# Fitting an antibody Fv to a helical site on a DUF6455 protein

The site on this DUF6455 domain-containing protein from Rhodobacterales poses a mixed chemical problem. Its helices present aromatic and aliphatic side chains among amides and charges, so a binder has to cover the hydrophobic surface without leaving buried polar groups unpaired. All structures and binding effects here come from model predictions, not from experiments.

Target sequence: MKPLGDPNEHYWRVQRMAKAVGSDLAAAQTEGRLSDQDWADMVTRCRGCSVTCACSDWLDRAEMDGRTRDSAIPGCENKLVFPKL

Starting Fv: VH: EVQLVESGGGLVQPGGSLRLSCEASEITFEDYFMNWVRQAPGKGLEWVSIIDSFGFTNYADSVKGRFTISRDNSKNTMYLQMNSLRAEDTAVYYCARFDYDDYSVFWGQGTLVTVSS VL: QSVLTQPPSVSAAPGQKVTISCSGSSSIKGFGSVSWYQQLPGTAPKLLIYDDNKRPSGIPDRFSGSKSGTSATLGITGLQTGDEADYYCGTIFLFPFGAVFGGGTKLTVL

Co-folded model of the target and the binder:
């Protein structure tokens, strides 16, 4: 069993992914659609990710071109969460 | 040169409300995480609240539900709305700017909140 | 009952060396970057060390920091009477998003 990834790195990775797919986490938090436990679960799922290198490259490209993506990278552990927020 | 100036402190009765402000000068405010940290007289530092560059927030358990942190990046200002104040909220309140790129921290000079009858 | 434990006080003579420890409890998840702060009486805290071992501009190299696992150390050499202050360690957690401080260490220069 591999240890979980660095929590600081994955905090940013979740925030960057949310922005890339147009999911407003701050609004979800304020409106009660994202609880503290939901957030902790999202970061923990991301820390278990097996595609971090591909994810980083994908996020870099999304940030460079500024175009909102329809969904997260294939293999993102939070892929199905972002649309529900 | 960075400056953080807190304001809005004062004397208030238990159950009352205050709104603190922290104004930053000469920097791009939106790129930083902002914090409130308090220090009761003769005591150590206690983290109160944080707001990240995306507007995402969290609070110490002792203030959850009573305090609300917010920011207005167009004014380089962070706020702390404090409701249902208690005597144990008496402290100097500091704003602190955290740079997430290098993890450096910059402190304001503090504003005193006194909660007393 | 701070999640970061510091000795309540340390002392040493002028010119000597002192270290101040900061130990995280097992309940801290993802012990992050450690910072050290100096608080002179009646003043705001001042950053001495950030990102475990880096010094901001204007902090002399007689202040040093290190971290191993959930333990961190502030080192001060060439003690001066002006170093008499309270010293705090602190860390930012991006998960579960927040910050925490040690209880503080009073340094006395005798």
């Amino acid at each position: 069993m591999k240890p979980l990834g660095d929590p600081n790195e994955h905090y940013w990775r979740v925030q960057r992914m949310a922005k890339a797919v147009g999911s407003d986490l701050a609004a979800a938090q304020t409106e009660g659609r994202l609880s503290d436990q939901d957030w902790a679960d999202m970061v923990t799922r991301c820390r278990g990710c097996s595609v971090t290198c591909a994810c980083s490259d994908w996020l870099d490209r999304a940030e460079m071109d500024g175009r909102t993506r329809d969904s997260a990278i294939p293999g993102c552990e939070n892929k199905l969460v972002f649309p529900k927020l | 040169e960075v400056q953080l100036v807190e304001s809005g402190g004062g004397l208030v009765q238990p159950g009352g409300s205050l709104r603190l402000s922290c104004e930053a000068s000469e920097i791009t405010f939106e790129d930083y995480f902002m914090n409130w940290v308090r220090q009761a007289p003769g005591k150590g530092l206690e983290w109160v609240s944080i707001i990240d560059s995306f507007g995402f927030t969290n609070y110490a358990d002792s203030v959850k539900g009573r305090f609300t942190i917010s920011r207005d990046n167009s004014k380089n200002t962070m706020y702390l709305q404090m409701n249902s104040l208690r005597a144990e909220d008496t402290a100097v309140y500091y704003c602190a700017r955290f740079d997430y790129d290098d993890y450096s921290v910059f402190w304001g000079q503090g504003t005193l909140v006194t909660v007393s009858s | 009952q701070s999640v970061l434990t510091q000795p309540p006080s340390v002392s040493a003579a002028p010119g000597q060396k002192v270290t101040i420890s900061c130990s995280g409890s097992s309940s801290i998840k993802g012990f992050g970057s450690v910072s050290w702060y100096q608080q002179l009486p009646g003043t705001a805290p001042k950053l001495l060390i950030y990102d475990d071992n880096k010094r901001p501009s204007g902090i002399p190299d007689r202040f040093s920091g290190s971290k191993s696992g959930t333990s961190a150390t502030l080192g001060i050499t060439g003690l001066q009477t002006g170093d008499e202050a309270d010293y705090y360690c602190g860390t930012i957690f991006l998960f579960p998003f927040g910050a925490v401080f040690g209880g503080g260490t009073k340094l006395t220069v005798l």

Numbering runs sequentially along each chain, without an antibody numbering scheme. Each mutant is made from, and compared with, the template, meaning the best design so far.

1. Changing heavy-chain asparagine 58 to methionine is predicted to strengthen binding. The asparagine only grazes target Asp36, and the methionine only grazes target Tyr11, while heavy-chain Phe54 gains packing against target Lys19. The benefit may be indirect, since the contacts at position 58 explain little. This mutant becomes the template.

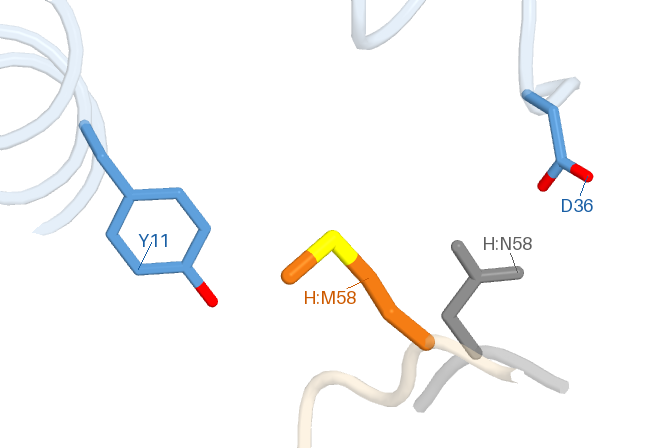
Heavy-chain asparagine 58 (gray) to methionine (orange), with target Tyr11 and Asp36 in blue. These views use one predicted model apiece and draw its polar contacts as dashes; only those that persist from model to model count as bonds in the text.

2. Heavy-chain phenylalanine 56 to methionine, with light-chain phenylalanine 95 to leucine, is predicted to impair binding severely. In the template, the heavy-chain ring lies against target Leu25, Gln29, Leu34 and Trp39, and the light-chain ring against target Ala40 and Val43. The mutant cannot be placed reliably on the target. Disturbing two hydrophobic patches at once may be too much, but neither substitution can be blamed alone.

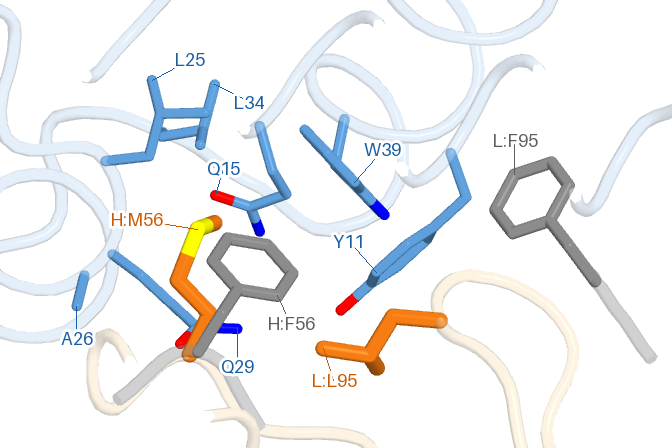
Heavy-chain phenylalanine 56 to methionine and light-chain phenylalanine 95 to leucine, overlaid on the template's pose, with target Leu25, Gln29, Leu34 and Trp39.

3. Heavy-chain tyrosine 103 to glutamate and light-chain phenylalanine 93 to tyrosine leave predicted binding about the same. Either residue at heavy-chain 103 merely brushes target Asn8. Light-chain Tyr93 still rests against Asn8, but loses the backbone hydrogen bond to it and the packing against target Tyr11. These losses have no clear net cost, and the template stays.

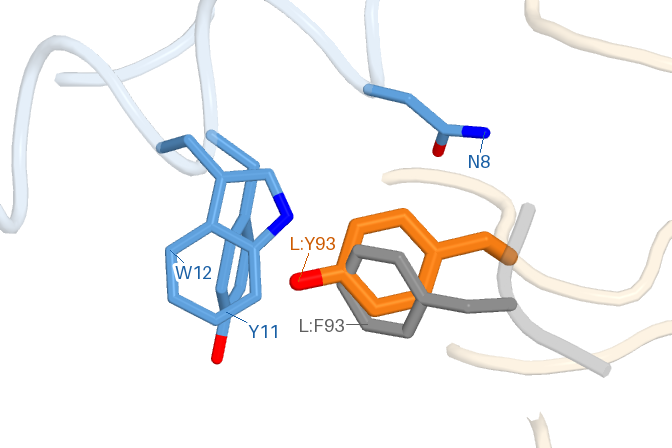
Light-chain phenylalanine 93 to tyrosine, beside target Asn8, Tyr11 and Trp12.

4. With heavy-chain phenylalanine 29 to serine, heavy-chain phenylalanine 56 to leucine and light-chain glycine 30 to aspartate, the modelled interface improves. Heavy-chain 29 makes no lasting contact either way. Heavy-chain Leu56 gives up target Leu34 but keeps Leu25, Gln29 and Trp39, so a branched aliphatic group seems sufficient for this patch. Light-chain Asp30 forms a salt bridge with target Arg47, which glycine cannot do. Heavy-chain Asp31 and Asp52 also gain packing against target Trp12, and heavy-chain Tyr100 against target Glu9. The credit cannot be divided, and all three substitutions enter the template.

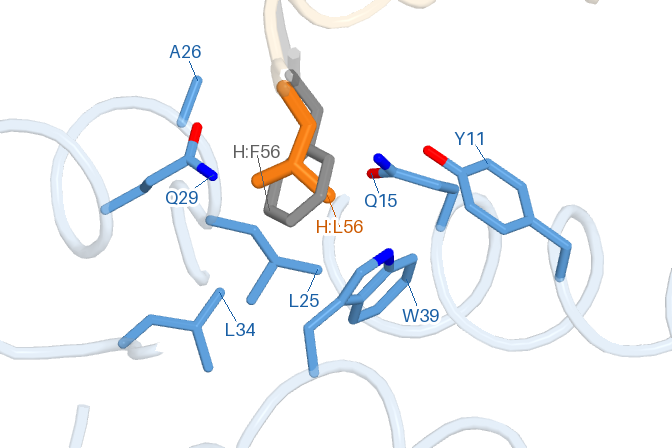
Heavy-chain phenylalanine 56 to leucine, among target Leu25, Gln29, Leu34 and Trp39.

5. Heavy-chain tyrosine 100 to histidine, paired with light-chain phenylalanine 95 to leucine, is computed to be unfavorable. The histidine leaves target Glu9, stays against Trp12 and adds hydrogen bonds to Asn8. The leucine keeps target Tyr11 but loses Trp39, Ala40 and Val43, and the salt bridge to target Arg47 disappears. One reading is that light-chain 95 prefers a broad aromatic side chain, though the pair does not isolate this. Neither substitution is kept.

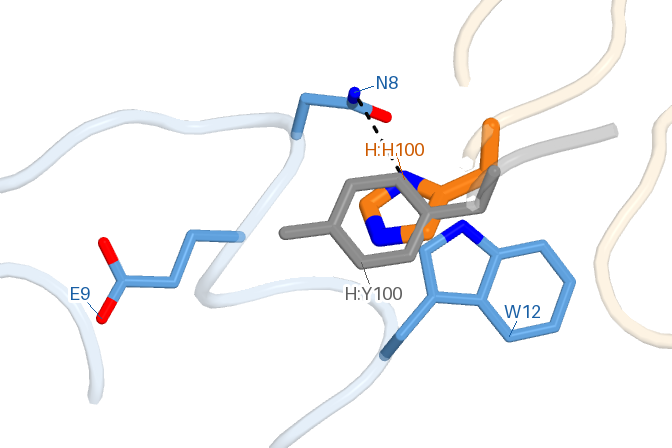
Heavy-chain tyrosine 100 to histidine, near target Asn8, Glu9 and Trp12.

6. Heavy-chain leucine 56 to phenylalanine and light-chain glycine 32 to leucine are together predicted to weaken binding. The restored ring regains target Leu34, and the new leucine presses against target Pro7, which the glycine hardly reaches. Added packing does not explain a loss. Crowding or reduced loop freedom is possible, but only as a guess. The template is retained.

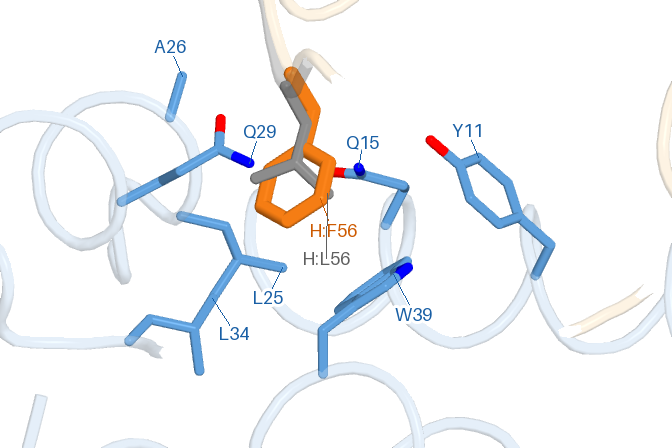
Heavy-chain leucine 56 to phenylalanine, with target Leu25, Gln29, Leu34 and Trp39.

7. A mutant with heavy-chain phenylalanine 54 to histidine, glycine 55 to proline and tyrosine 103 to lysine is less likely to bind, by the model. The histidine still lies against target Trp12 and Gln15 and adds a hydrogen bond to Gln15, but loses Lys19. Heavy-chain 55 and 103 remain marginal, while heavy-chain Asp52 loses its packing against Trp12. The smaller, more polar ring may cover this surface less well, or proline may restrict a turn that suits glycine. The mutant is set aside.

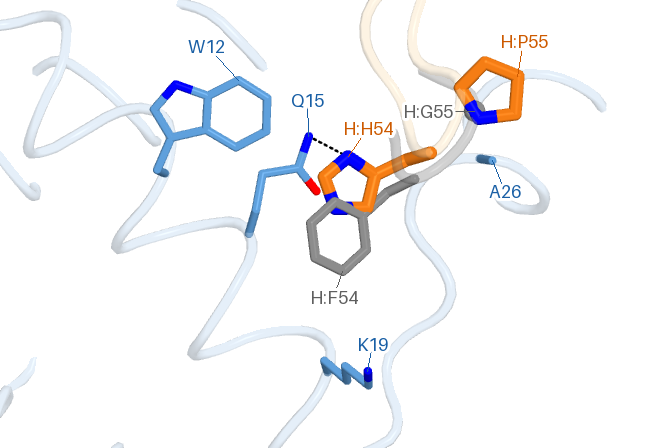
Heavy-chain phenylalanine 54 to histidine and glycine 55 to proline, with target Trp12, Gln15, Lys19 and Ala26.

8. Heavy-chain tyrosine 100 to glutamine is computed to be roughly neutral. The tyrosine spreads across target Asn8, Glu9 and Trp12, whereas the glutamine contacts only Trp12, through both packing and a hydrogen bond. An amide can accept a hydrogen bond from the indole NH, which plausibly offsets the lost surface. The template keeps tyrosine, although a ring appears unnecessary here.

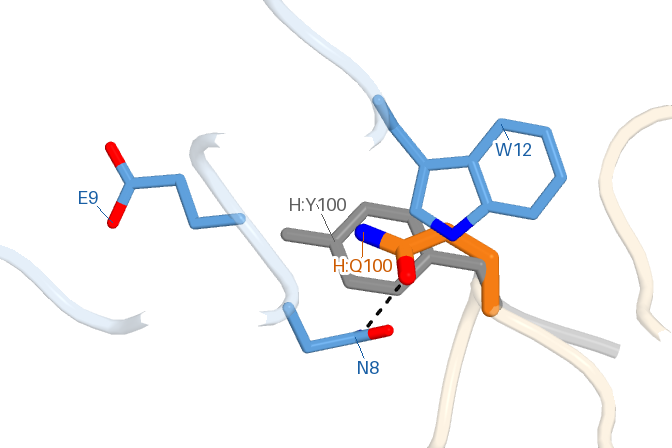
Heavy-chain tyrosine 100 to glutamine, near target Asn8, Glu9 and Trp12.

9. Light-chain glycine 32 to leucine, with light-chain phenylalanine 93 to glutamate, has little predicted effect on binding. The leucine settles against target Pro7 and Asn8, while the glutamate abandons the ring's contacts with target Pro7, Tyr11 and Val43. Light-chain Phe95 trades target Tyr11, Trp39 and Val43 for Gln37. Gains may balance losses, suggesting that the light-chain side can rearrange. Neither substitution carries forward.

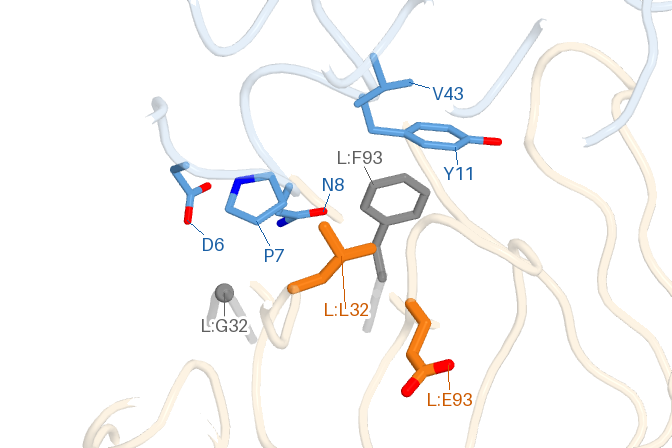
Light-chain phenylalanine 93 to glutamate and glycine 32 to leucine, with target Pro7, Asn8, Tyr11 and Val43.

10. After heavy-chain aspartate 52 to glycine, heavy-chain tyrosine 100 to phenylalanine and light-chain phenylalanine 93 to tyrosine, the modelled interface deteriorates sharply. The aspartate hydrogen-bonds to target Tyr11 and Gln15 and lies against Tyr11 and Trp12, and glycine replaces none of this. Heavy-chain Phe100 retains only Trp12. Light-chain Tyr93 keeps Tyr11 and gains a backbone hydrogen bond to target Asn8, but loses Pro7 and Val43. Depriving the target's hydroxyl and amide of their partner is a likely cause, though not an isolated one. The template stands.

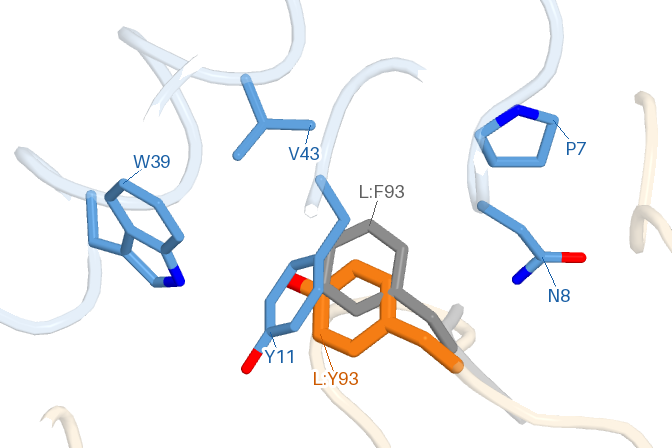
Light-chain phenylalanine 93 to tyrosine, with target Pro7, Asn8, Tyr11, Trp39 and Val43.

11. Light-chain aspartate 30 to asparagine leaves predicted binding essentially unchanged. The salt bridge with target Arg47 gives way to packing against target Pro7. Since a neutral residue of similar size does as well, the charge seems dispensable, perhaps because water competes for the ion pair. Aspartate stays in the template.

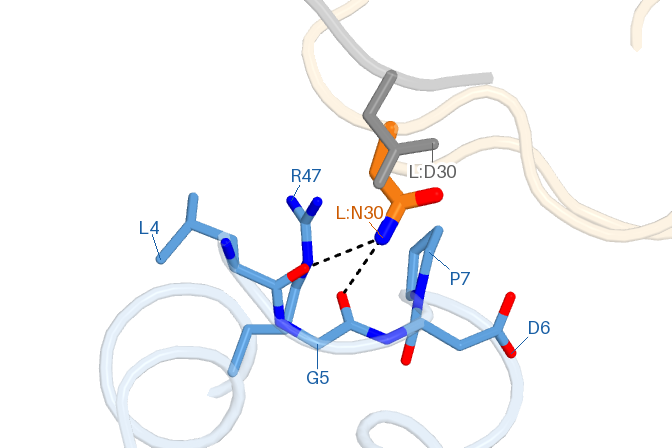
Light-chain aspartate 30 to asparagine, near target Asp6, Pro7 and Arg47.

12. Combining heavy-chain phenylalanine 33 to asparagine, aspartate 52 to asparagine and threonine 57 to aspartate is predicted to weaken binding greatly. In the template, the phenylalanine covers target Tyr11 and Trp12, the aspartate hydrogen-bonds to Tyr11 and Gln15, and the threonine to Gln29. The model finds no dependable bound arrangement for the mutant, so its contacts are unknown. At least one of the original side chains probably matters a great deal, and all three are retained.

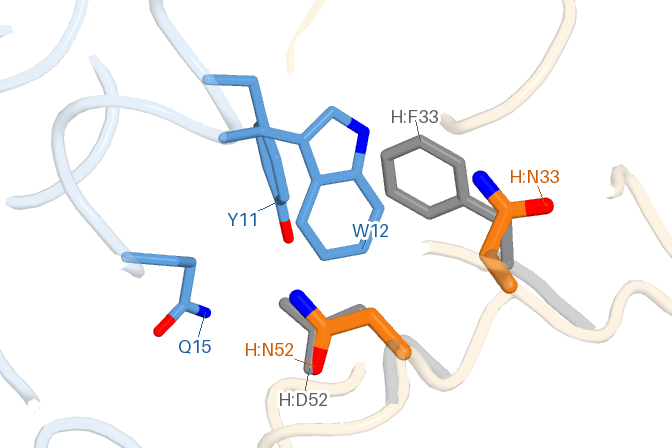
Heavy-chain aspartate 52 and phenylalanine 33, each to asparagine, overlaid on the template's pose with target Tyr11, Trp12 and Gln15.

13. Heavy-chain phenylalanine 98 to tryptophan, with heavy-chain tyrosine 100 to asparagine, is predicted to improve binding. Neither ring at position 98 holds a contact with the target. The asparagine lets go of target Glu9 but hydrogen-bonds to both Asn8 and Trp12 while still lying against Trp12. Light-chain Asp30 also adds packing against target Arg47. A short amide that both donates and accepts hydrogen bonds seems well suited here, although the tryptophan could help by supporting the loop. Both substitutions join the template.

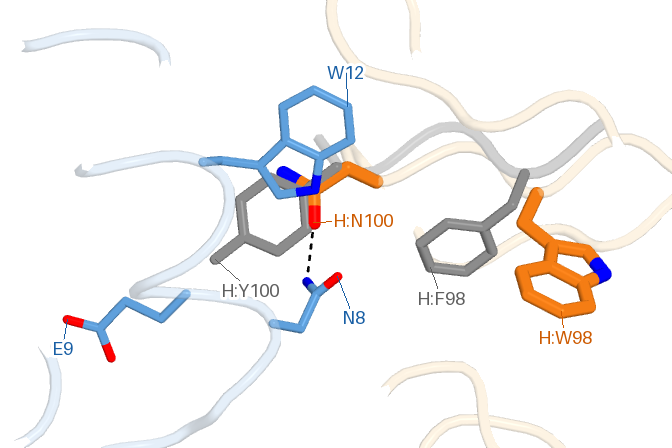
Heavy-chain tyrosine 100 to asparagine and phenylalanine 98 to tryptophan, with target Asn8, Glu9 and Trp12.

14. Light-chain phenylalanine 31 to leucine makes no clear difference to predicted binding. Neither side chain engages the target consistently, which probably explains the tolerance. Neighboring light-chain Asp30 loses its packing against target Arg47 at no evident cost. The template is unchanged.

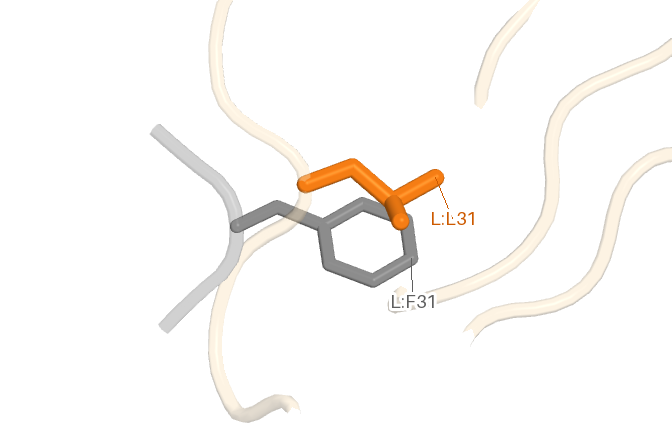
Light-chain phenylalanine 31 to leucine, with no target residue close enough to draw.

15. With heavy-chain asparagine 100 to glutamine and tyrosine 103 to lysine, the mutant is about as likely to bind as the template, by the model. The longer amide keeps the packing and hydrogen bond with target Trp12 but loses the bond to Asn8. The lysine drops the tyrosine's glancing contact with Asn8. The Asn8 hydrogen bond therefore looks optional, and the template stays as it is.

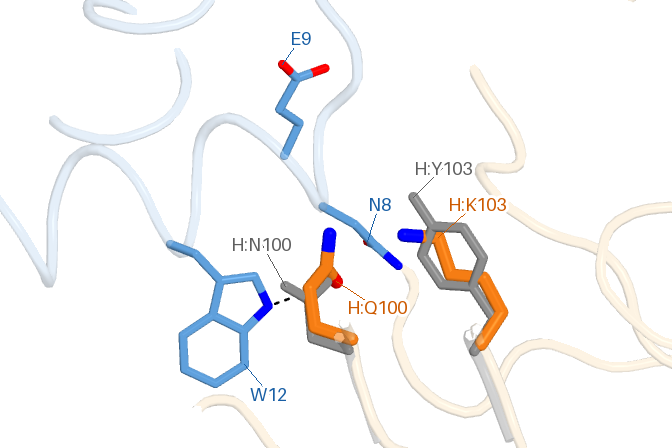
Heavy-chain asparagine 100 to glutamine and tyrosine 103 to lysine, with target Asn8, Glu9 and Trp12.

16. Heavy-chain aspartate 52 to leucine, leucine 56 to methionine and threonine 57 to serine are computed to be strongly unfavorable together. The new leucine touches target Tyr11 and Gln15, but its side chain cannot hydrogen-bond to them. The methionine exchanges target Gln29 for Leu34, and the serine keeps only the backbone hydrogen bond to Gln29. Heavy-chain Asn100 also loses its bond to target Asn8. The likely lesson is that hydrophobic contact cannot replace this polar network. None of the three is adopted.

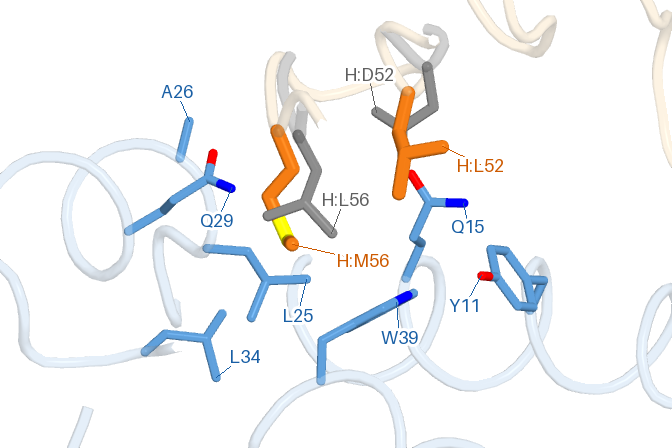
Heavy-chain leucine 56 to methionine and aspartate 52 to leucine, with target Tyr11, Gln15, Gln29, Leu34 and Trp39.

17. Heavy-chain tyrosine 32 to histidine and light-chain phenylalanine 95 to tryptophan leave the modelled interface about as favorable as before. Heavy-chain 32 only skims target Trp12 in either form. The tryptophan keeps target Ala40 and loses Tyr11, so a larger aromatic seems tolerated without offering an advantage. The template is kept.

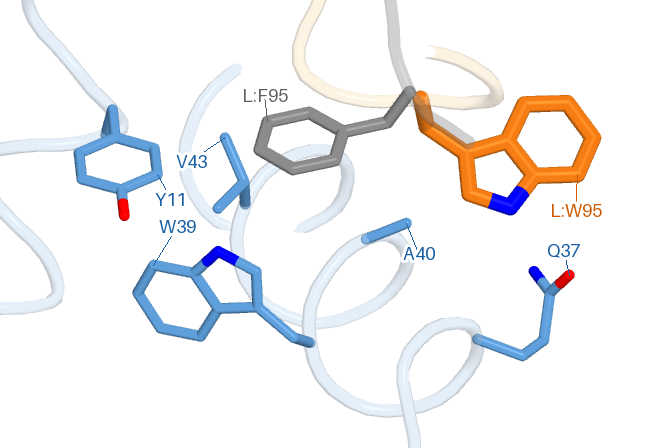
Light-chain phenylalanine 95 to tryptophan, with target Tyr11, Trp39, Ala40 and Val43.

The best design is mutant 13, which has a confidently modelled interface and is predicted to bind far better than the starting Fv. It carries heavy-chain Ser29, Leu56, Met58, Trp98 and Asn100, plus light-chain Asp30.

Final Fv: VH: EVQLVESGGGLVQPGGSLRLSCEASEITSEDYFMNWVRQAPGKGLEWVSIIDSFGLTMYADSVKGRFTISRDNSKNTMYLQMNSLRAEDTAVYYCARWDNDDYSVFWGQGTLVTVSS VL: QSVLTQPPSVSAAPGQKVTISCSGSSSIKDFGSVSWYQQLPGTAPKLLIYDDNKRPSGIPDRFSGSKSGTSATLGITGLQTGDEADYYCGTIFLFPFGAVFGGGTKLTVL

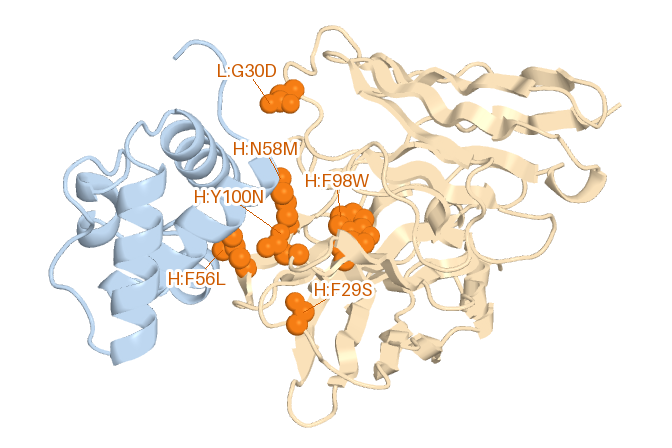
The final complex, with the target pale blue, the binder pale orange and the side chains that differ from the start as orange spheres.

The predictions favor a binder that surrounds target Tyr11, Trp12 and Gln15 with both rings and hydrogen-bond partners. Heavy-chain Phe33 and Phe54 supply the rings, heavy-chain Asp52 pairs with Tyr11 and Gln15, and an amide at heavy-chain 100 suits Trp12. Nearby, heavy-chain Leu56 provides hydrophobic cover for target Leu25 and Trp39, heavy-chain Thr57 hydrogen-bonds to target Gln29, and heavy-chain Lys64 forms a salt bridge with target Asp36.

On the light chain, the predictions favor an aromatic at 95, facing target Ala40, and accept aspartate or asparagine at 30. Light-chain 31 and 93 appear more forgiving.

The main thing to avoid is disrupting the polar contacts of heavy-chain Asp52 and Thr57, since every mutant that replaces either is predicted to bind far more weakly. Leucine at light-chain 95 and the histidine–proline pair at heavy-chain 54 and 55 also deserve caution. All of these warnings rest on combined substitutions, so the share of any single residue remains an inference.